Side-chain substitutions in a minibinder against a Weissella antitoxin

The starting design is a 90-residue minibinder that rests mainly through its first, third and fourth helices on a largely helical patch of its target, the antitoxin component of a Weissella toxin-antitoxin system. All structures and binding outcomes described here are computed, and none comes from an assay.

Target: MENNNKDIRYLKAMLQFVDEIQEIASRQPLVDILDKPDVELSAIMMKLTQIGELVGRLSFNTIENYPDVPWIQIKGLRNTIVHEYEKVDREQLKDVITTDLDSLKDMLNDVVRNELRRTRNEF

Starting design: SEEDEEDDEESFRRIVAFIRRKLRRSRSEDPLGFIRRNRGEFLREGAEEGLSVEQTMDAVDHLASAPDQEEVQEKLRRMSRFYFGDDEAQ

Predicted complex (target, then binder):
Amino acid sequence: MENNNKDIRYLKAMLQFVDEIQEIASRQPLVDILDKPDVELSAIMMKLTQIGELVGRLSFNTIENYPDVPWIQIKGLRNTIVHEYEKVDREQLKDVITTDLDSLKDMLNDVVRNELRRTRNEF
Amino acid sequence: SEEDEEDDEESFRRIVAFIRRKLRRSRSEDPLGFIRRNRGEFLREGAEEGLSVEQTMDAVDHLASAPDQEEVQEKLRRMSRFYFGDDEAQ
């Protein structure tokens, strides 16, 4: 019960970081953010690492109950950003921001809804 | 608290490592059946190693819910890859 509440909090925090990345990316053309690396790109990169950190904190059961979520790939991106920043591909970041985050947002919303329903049904 | 955030990932990693060691020591050709029949021993021995009883129980019960040997092996491989990065083949 308490572990489910922690996972739901972590999942909601991931969703908030996705929303924050998309908000930053909506303020100007994405090409300007990627081609003129400044505070906006740094903030997006930081928030991507926070998402990956939160994935590592999820319980075994959450990871295993939703195997279609690309948990390993999310952790992999965080590791690249933190340890191999110079190898972060601009086209990969573009695809993450324009496409992959929308897909992740949909998946995480489904996970949260399912976990909330499971908690209510158990009581 | 701040302790819970870092401890959670390490706790889950330790639980997966413990389950793998116990299965390896058993030399069982039926790991799913071994998990199902020995639930109490997993929980008792895990607690003796300082593992969370609730988290160990959740992991063991999840593995025991696999419908067959292929699925329990797949679950174990995925968890090893997730928590340890490099999958060391036996």

The binder's V16, A59, H62, L63 and M79 surround the target's F60, and its F82 lies among target V55, I63, W71, I72 and K75. Salt bridges join binder E5, D8 and E9 to target R57, K6 and K75, respectively, and binder K75 and R78 to target E64. Each trial modifies the best design so far, the incumbent, and is compared with it. Substitutions are always in the binder.

The first trial changes H to L at position 62, in helix 3, where histidine lies against target F60 and E64. The predicted hold on the target tightens, and the variant becomes the incumbent. Leucine keeps both neighbours, so the gain probably comes from a nonpolar side chain better suiting the phenyl ring.

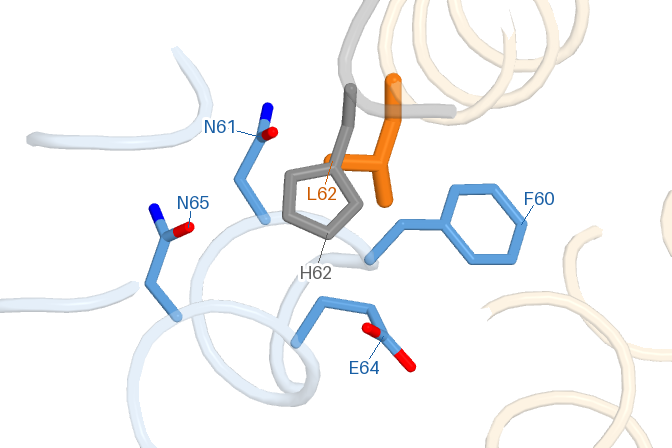
H62L near target F60 and E64, with the old side chain gray, the new one orange and target residues blue. The close-ups each come from a single predicted structure, whose polar contacts are dashed; only those that persist from model to model count as bonds in the text.

Trial 2 changes A to L at position 59, another helix 3 contact with target F60. The computed verdict is a large loss, and the incumbent stays. The variant cannot be placed reliably on the target, perhaps because its present surroundings leave too little room for leucine.

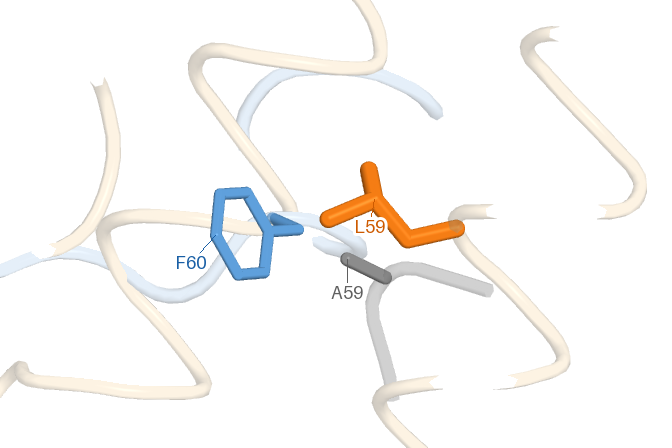
A59L, laid onto the earlier pose, near target F60.

Trial 3 combines E to N at position 9 with D to K at position 58. E9 touches target G56 and pairs with target K75, while D58 hydrogen-bonds to target N3. The prediction is much worse, with no dependable binding arrangement, and neither substitution is kept. Removing two carboxylates may cost both polar links, but their effects cannot be separated.

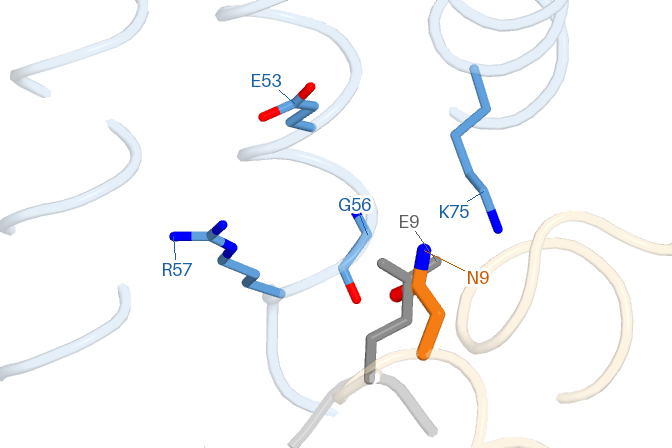
E9N, laid onto the earlier pose, near target G56 and K75.

Trial 4 changes only D to T at position 58, the helix 3 partner of target N3. This renders the binder far less potent in the model, which finds no trustworthy pose, and it is discarded. Threonine can form hydrogen bonds, but may lack the reach or charge that aspartate supplies.

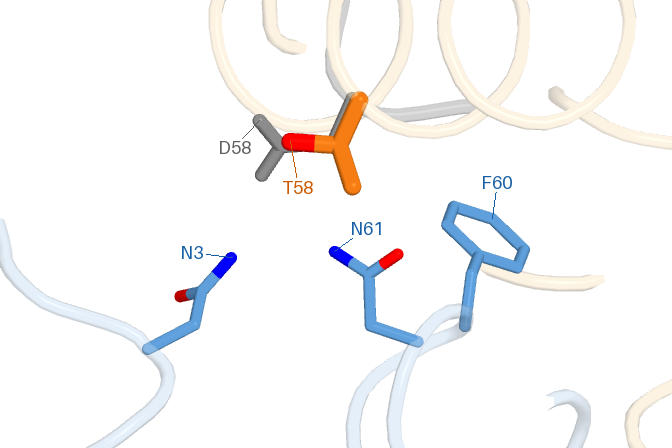
D58T, laid onto the earlier pose, near target N3.

Trial 5 pairs E to D at position 5, a loop residue now only grazing target R57, with F to W at position 82. F82, in helix 4, occupies the pocket of target V55, I63, W71, I72 and K75, with a backbone hydrogen bond to that lysine. The modelled hold loosens, and the incumbent stands. D5 and D8 gain hydrogen bonds to target Y10, and W82 reaches target F60. However, the backbone bond disappears, binder F12 and I15 leave F60, and binder K75 stops resting against target E64. The larger ring may shift the binder, although neither substitution is isolated.

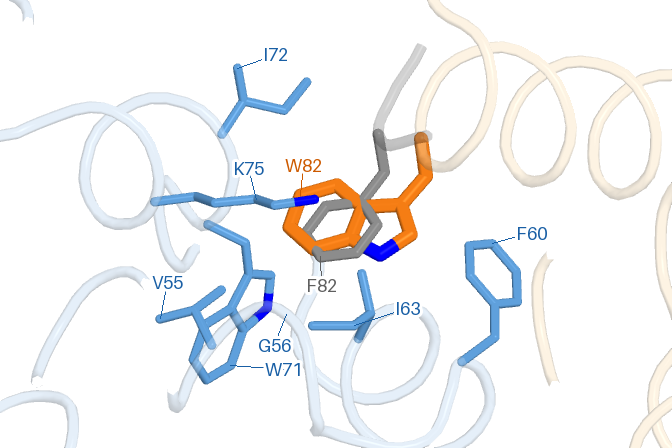
F82W among target V55, F60, I63, W71, I72 and K75.

Trial 6 changes Y to I at position 83, where the helix 4 tyrosine meets target F60. The predicted verdict is a heavy loss, so tyrosine remains. No reliable complex emerges, and a shorter, branched side chain plausibly cannot replace the contact between two rings.

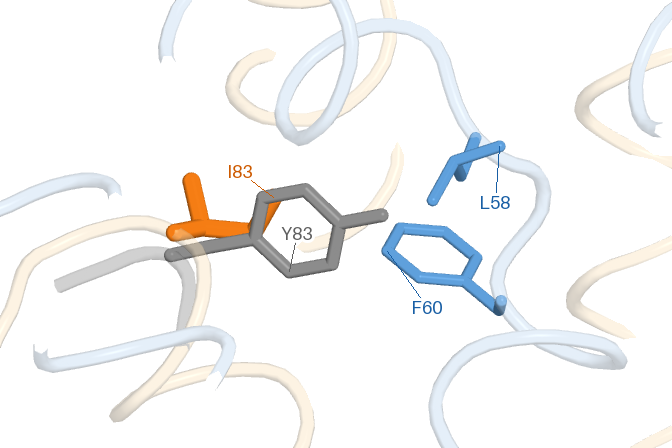
Y83I near target L58 and F60.

Trial 7 combines R to A at position 13 with A to L at position 59. R13, in helix 1, sits near the like-charged target K75, and A59 touches target F60. The computed result is much worse, the placement is uncertain, and both are dropped. Leucine alone already had this effect, so any relief of repulsion evidently fails to compensate.

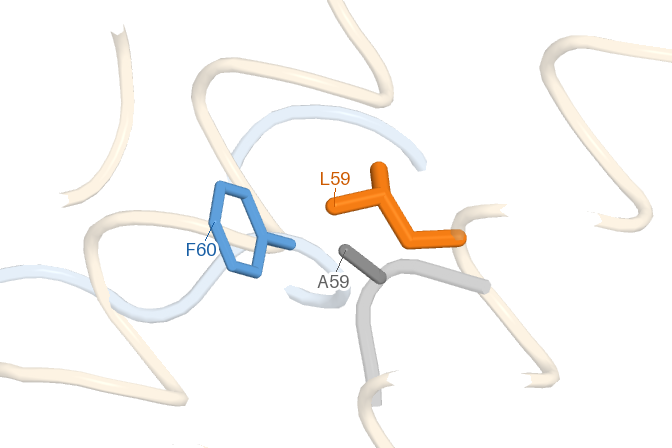
A59L, laid onto the earlier pose, near target F60.

Trial 8 changes F to L at position 82, in the pocket that includes target V55, I63 and W71. This leaves the binder far less potent by prediction, without a settled pose, and it is set aside. Leucine is hydrophobic, but probably fills the site less well than a flat ring.

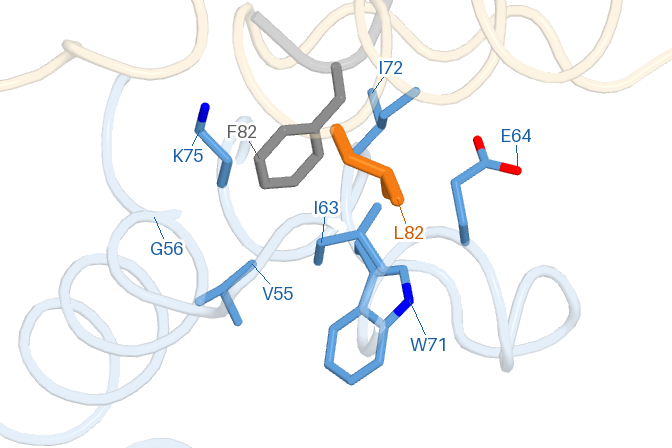
F82L, laid onto the earlier pose, near target V55, I63, W71 and I72.

Trial 9 changes R to K at position 78, a helix 4 salt-bridge partner of target E64. The predicted hold is essentially unchanged, and arginine is retained. K78 makes no persistent target contact, and binder K75 ceases to lie against E64, suggesting that these peripheral interactions contribute little.

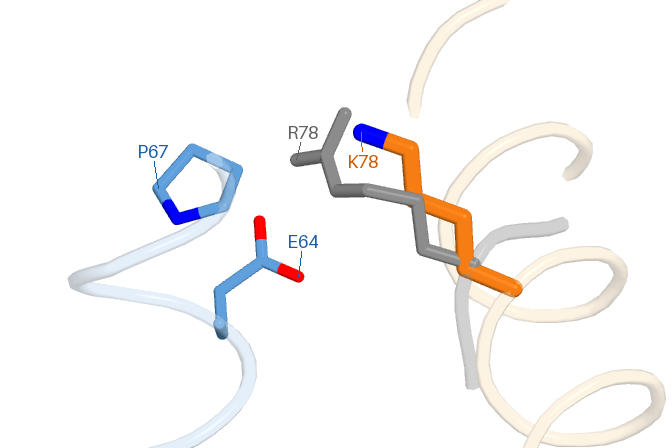
R78K near target E64 and P67.

Trial 10 changes R to I at position 81, in helix 4 against target I72. The computed verdict is neutral, and the incumbent stays. Isoleucine keeps the contact, which arginine's aliphatic stem presumably serves equally well.

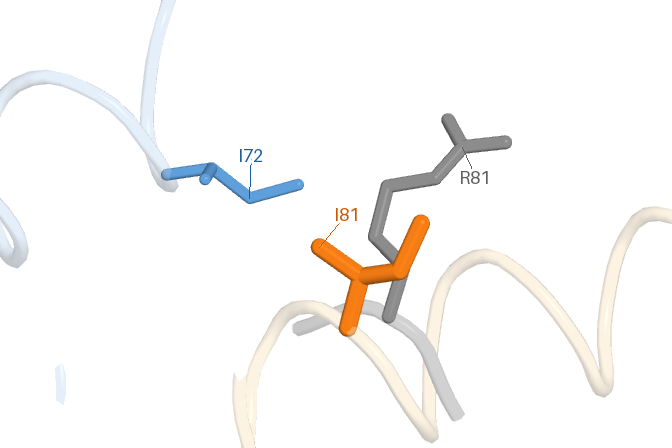
R81I beside target I72.

Trial 11 changes E to V at position 54, a helix 3 residue with no lasting target contact. The prediction is much worse, with no credible pose, and glutamate is kept. The contacts do not explain this, though valine's low helix propensity could contribute.

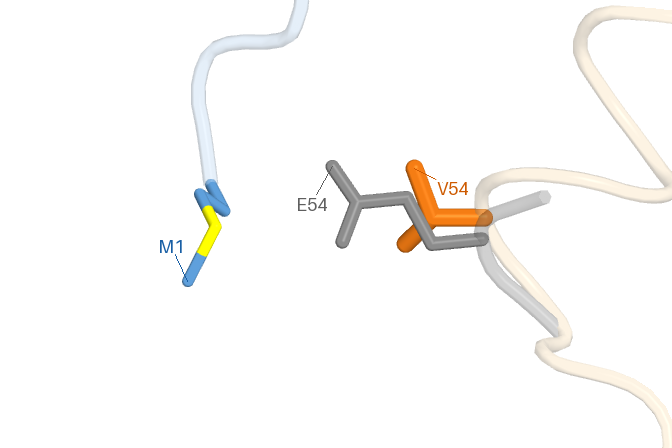
E54V, laid onto the earlier pose, near target M1.

Trial 12 makes two helix 1 substitutions, E to N at position 9 and I to L at position 15. E9 meets target G56 and K75, and I15 touches target F60. Together they render the binder far less potent in the model, its position unresolved, and neither is adopted. Both variants carrying N9 fare badly, which suggests that the salt bridge matters, but each includes a second substitution.

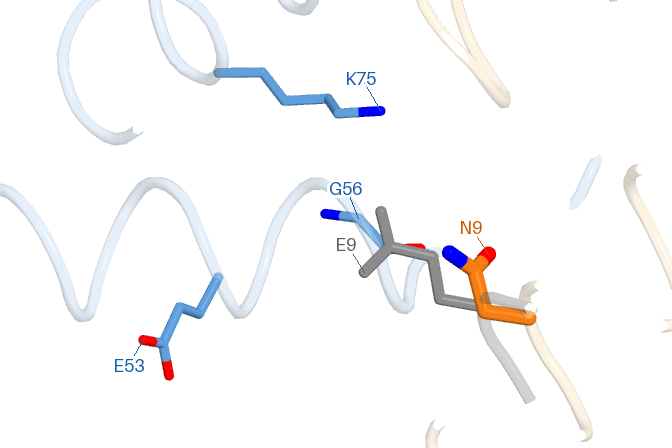
E9N, laid onto the earlier pose, near target G56 and K75.

Trial 13 changes F to Y at position 12, in helix 1 against target S59 and F60. The expected hold stays about the same, so the incumbent is unaltered. Tyrosine extends to target R57 and L58, and binder F82 gains target G56, but the wider contact brings no evident benefit.

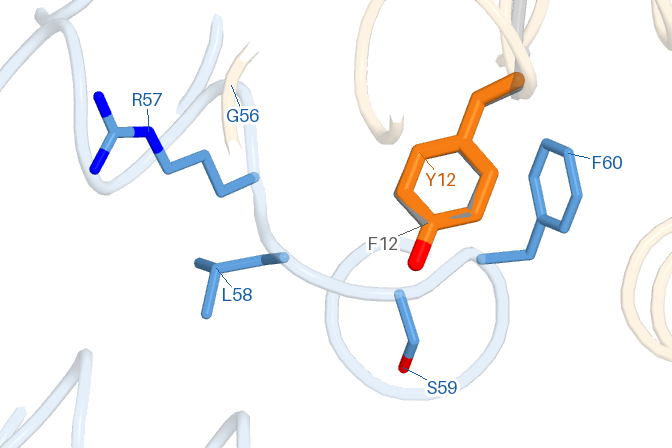
F12Y near target R57, L58, S59 and F60.

Trial 14 combines F to G at position 12, the neighbour of target S59 and F60, with R to A at position 21, a helix 1 residue lacking stable target contact. The predicted verdict is a gain, and this becomes the incumbent. G12 only brushes F60, and A21 also has no regular partner. Binder D8 gains a hydrogen bond to target Y10 and F82 reaches target G56, while binder K75 no longer rests against target E64. Removing the ring may let the binder settle better, although the credit belongs to the pair.

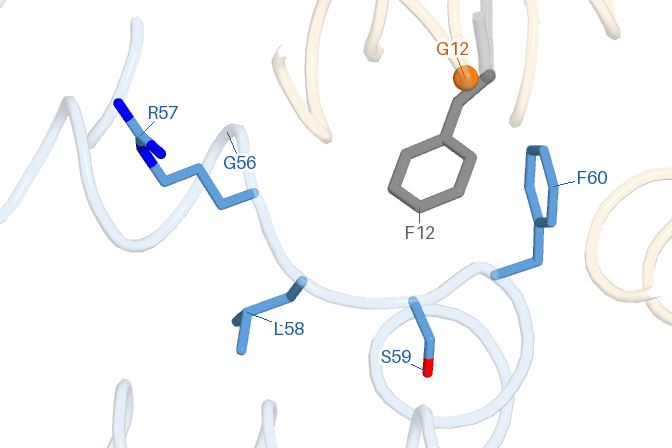
F12G near target G56, S59 and F60.

Trial 15 changes Q to D at position 55, in helix 3, where glutamine lightly touches target N3 and F60. In a word, the prediction is worse, and glutamine stays. Aspartate hydrogen-bonds to N3, but binder I15 and V16 lose F60, and F82 loses target G56. The new bond seems to come at the expense of nonpolar packing.

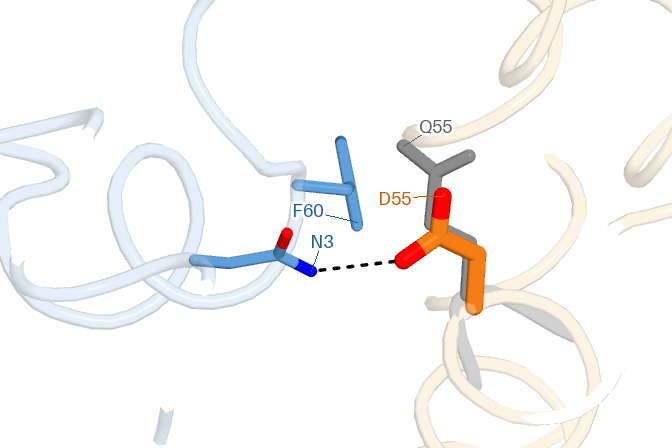
Q55D near target N3 and F60.

Trial 16 changes L to Y at position 62, against target F60 and E64. This makes the binder far less potent by computation, with no convincing placement, and leucine remains. Since histidine is also inferior here, the site appears to prefer a compact aliphatic group to a polar ring.

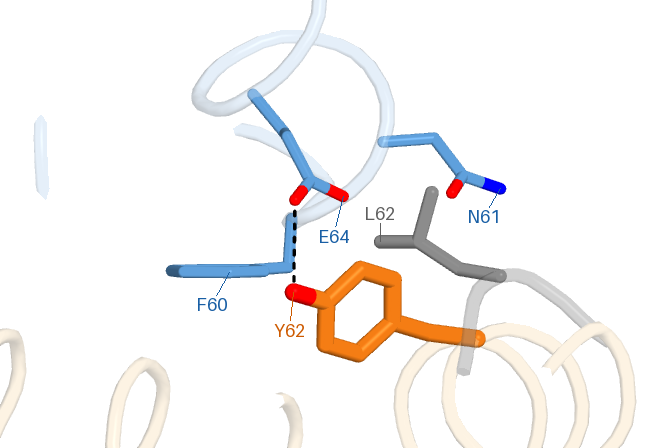
L62Y, laid onto the earlier pose, near target F60 and E64.

Trial 17 changes F to Y at position 82, which now touches target V55, G56, I63, W71, I72 and K75. The modelled hold loosens greatly, no firm pose is found, and phenylalanine is kept. The hydroxyl may be crowded or buried without a partner. With the leucine and tryptophan results, this suggests a pocket selective for both shape and polarity.

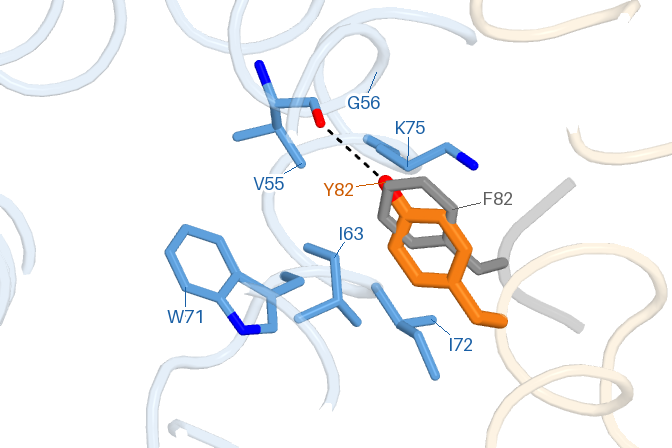
F82Y, laid onto the earlier pose, near target V55, I63, W71 and K75.

Trial 18 returns to A to L at position 59, beside target F60, in an incumbent carrying G12 and A21. The computed verdict is a gain, and the variant takes over. Leucine rests against F60, and binder M79 regains contact with target I63 and E64. The same substitution was strongly unfavorable before positions 12 and 21 changed. Because F12 also bordered F60, its removal plausibly frees the space that leucine needs.

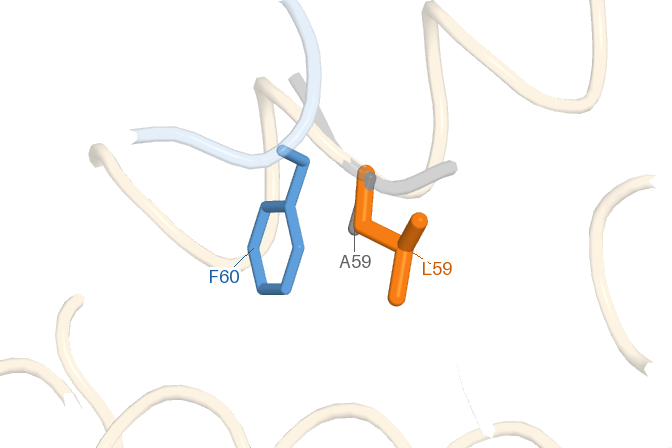
A59L beside target F60.

Trial 19 combines Q to D at position 55 with R to Q at position 81, residues that only skim target F60 and I72, respectively. The prediction is worse, and the incumbent stands. D55 bonds to target N3, Q81 lies against I72, and binder F82 gains F60 and I72. However, binder I15 loses F60, L62 loses target E64, and binder E71 no longer sits near that like charge. Aspartate is the likelier cause, since it was unfavorable alone and position 81 tolerated isoleucine.

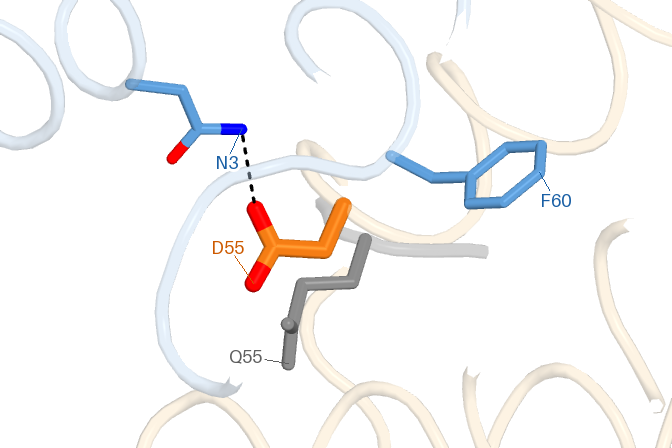
Q55D near target N3 and F60.

The best design overall is that of trial 18, carrying H to L at position 62, F to G at 12, R to A at 21 and A to L at 59. It is predicted to bind far better than the starting design, with a confidently modelled interface.

Final design: SEEDEEDDEESGRRIVAFIRAKLRRSRSEDPLGFIRRNRGEFLREGAEEGLSVEQTMDLVDLLASAPDQEEVQEKLRRMSRFYFGDDEAQ

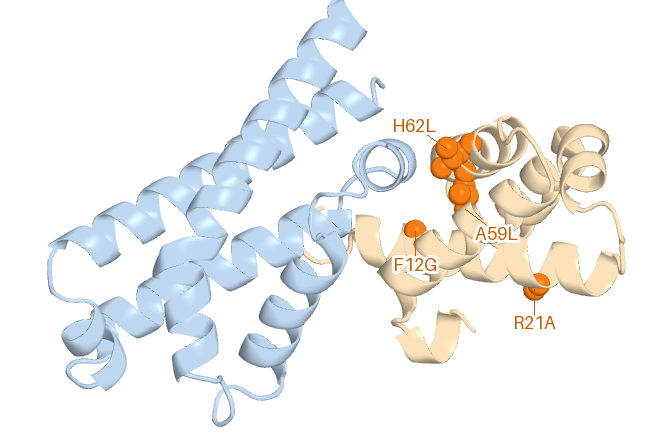
The final complex, with the target pale blue, the binder pale orange and side chains differing from the start as orange spheres.

The predictions favor a binder that encloses target F60 in fitted, largely nonpolar side chains: I15, V16, L59, L62, M79 and Y83. Leucine at 59 is favored only alongside G12 and A21, probably because bulk must be shared around that ring. The neighbouring pocket of target V55, I63 and W71 prefers phenylalanine at binder position 82 to every alternative tried.

Around this core, the models favor keeping acidic residues at binder positions 8, 9 and 58, facing target K6, K75 and N3, with the most direct evidence for D58. Positions 78 and 81 appear more tolerant. The predictions argue against polar rings at 62, isoleucine at 83, valine at 54, and aspartate at 55, whose added hydrogen bond accompanies lost packing around target F60.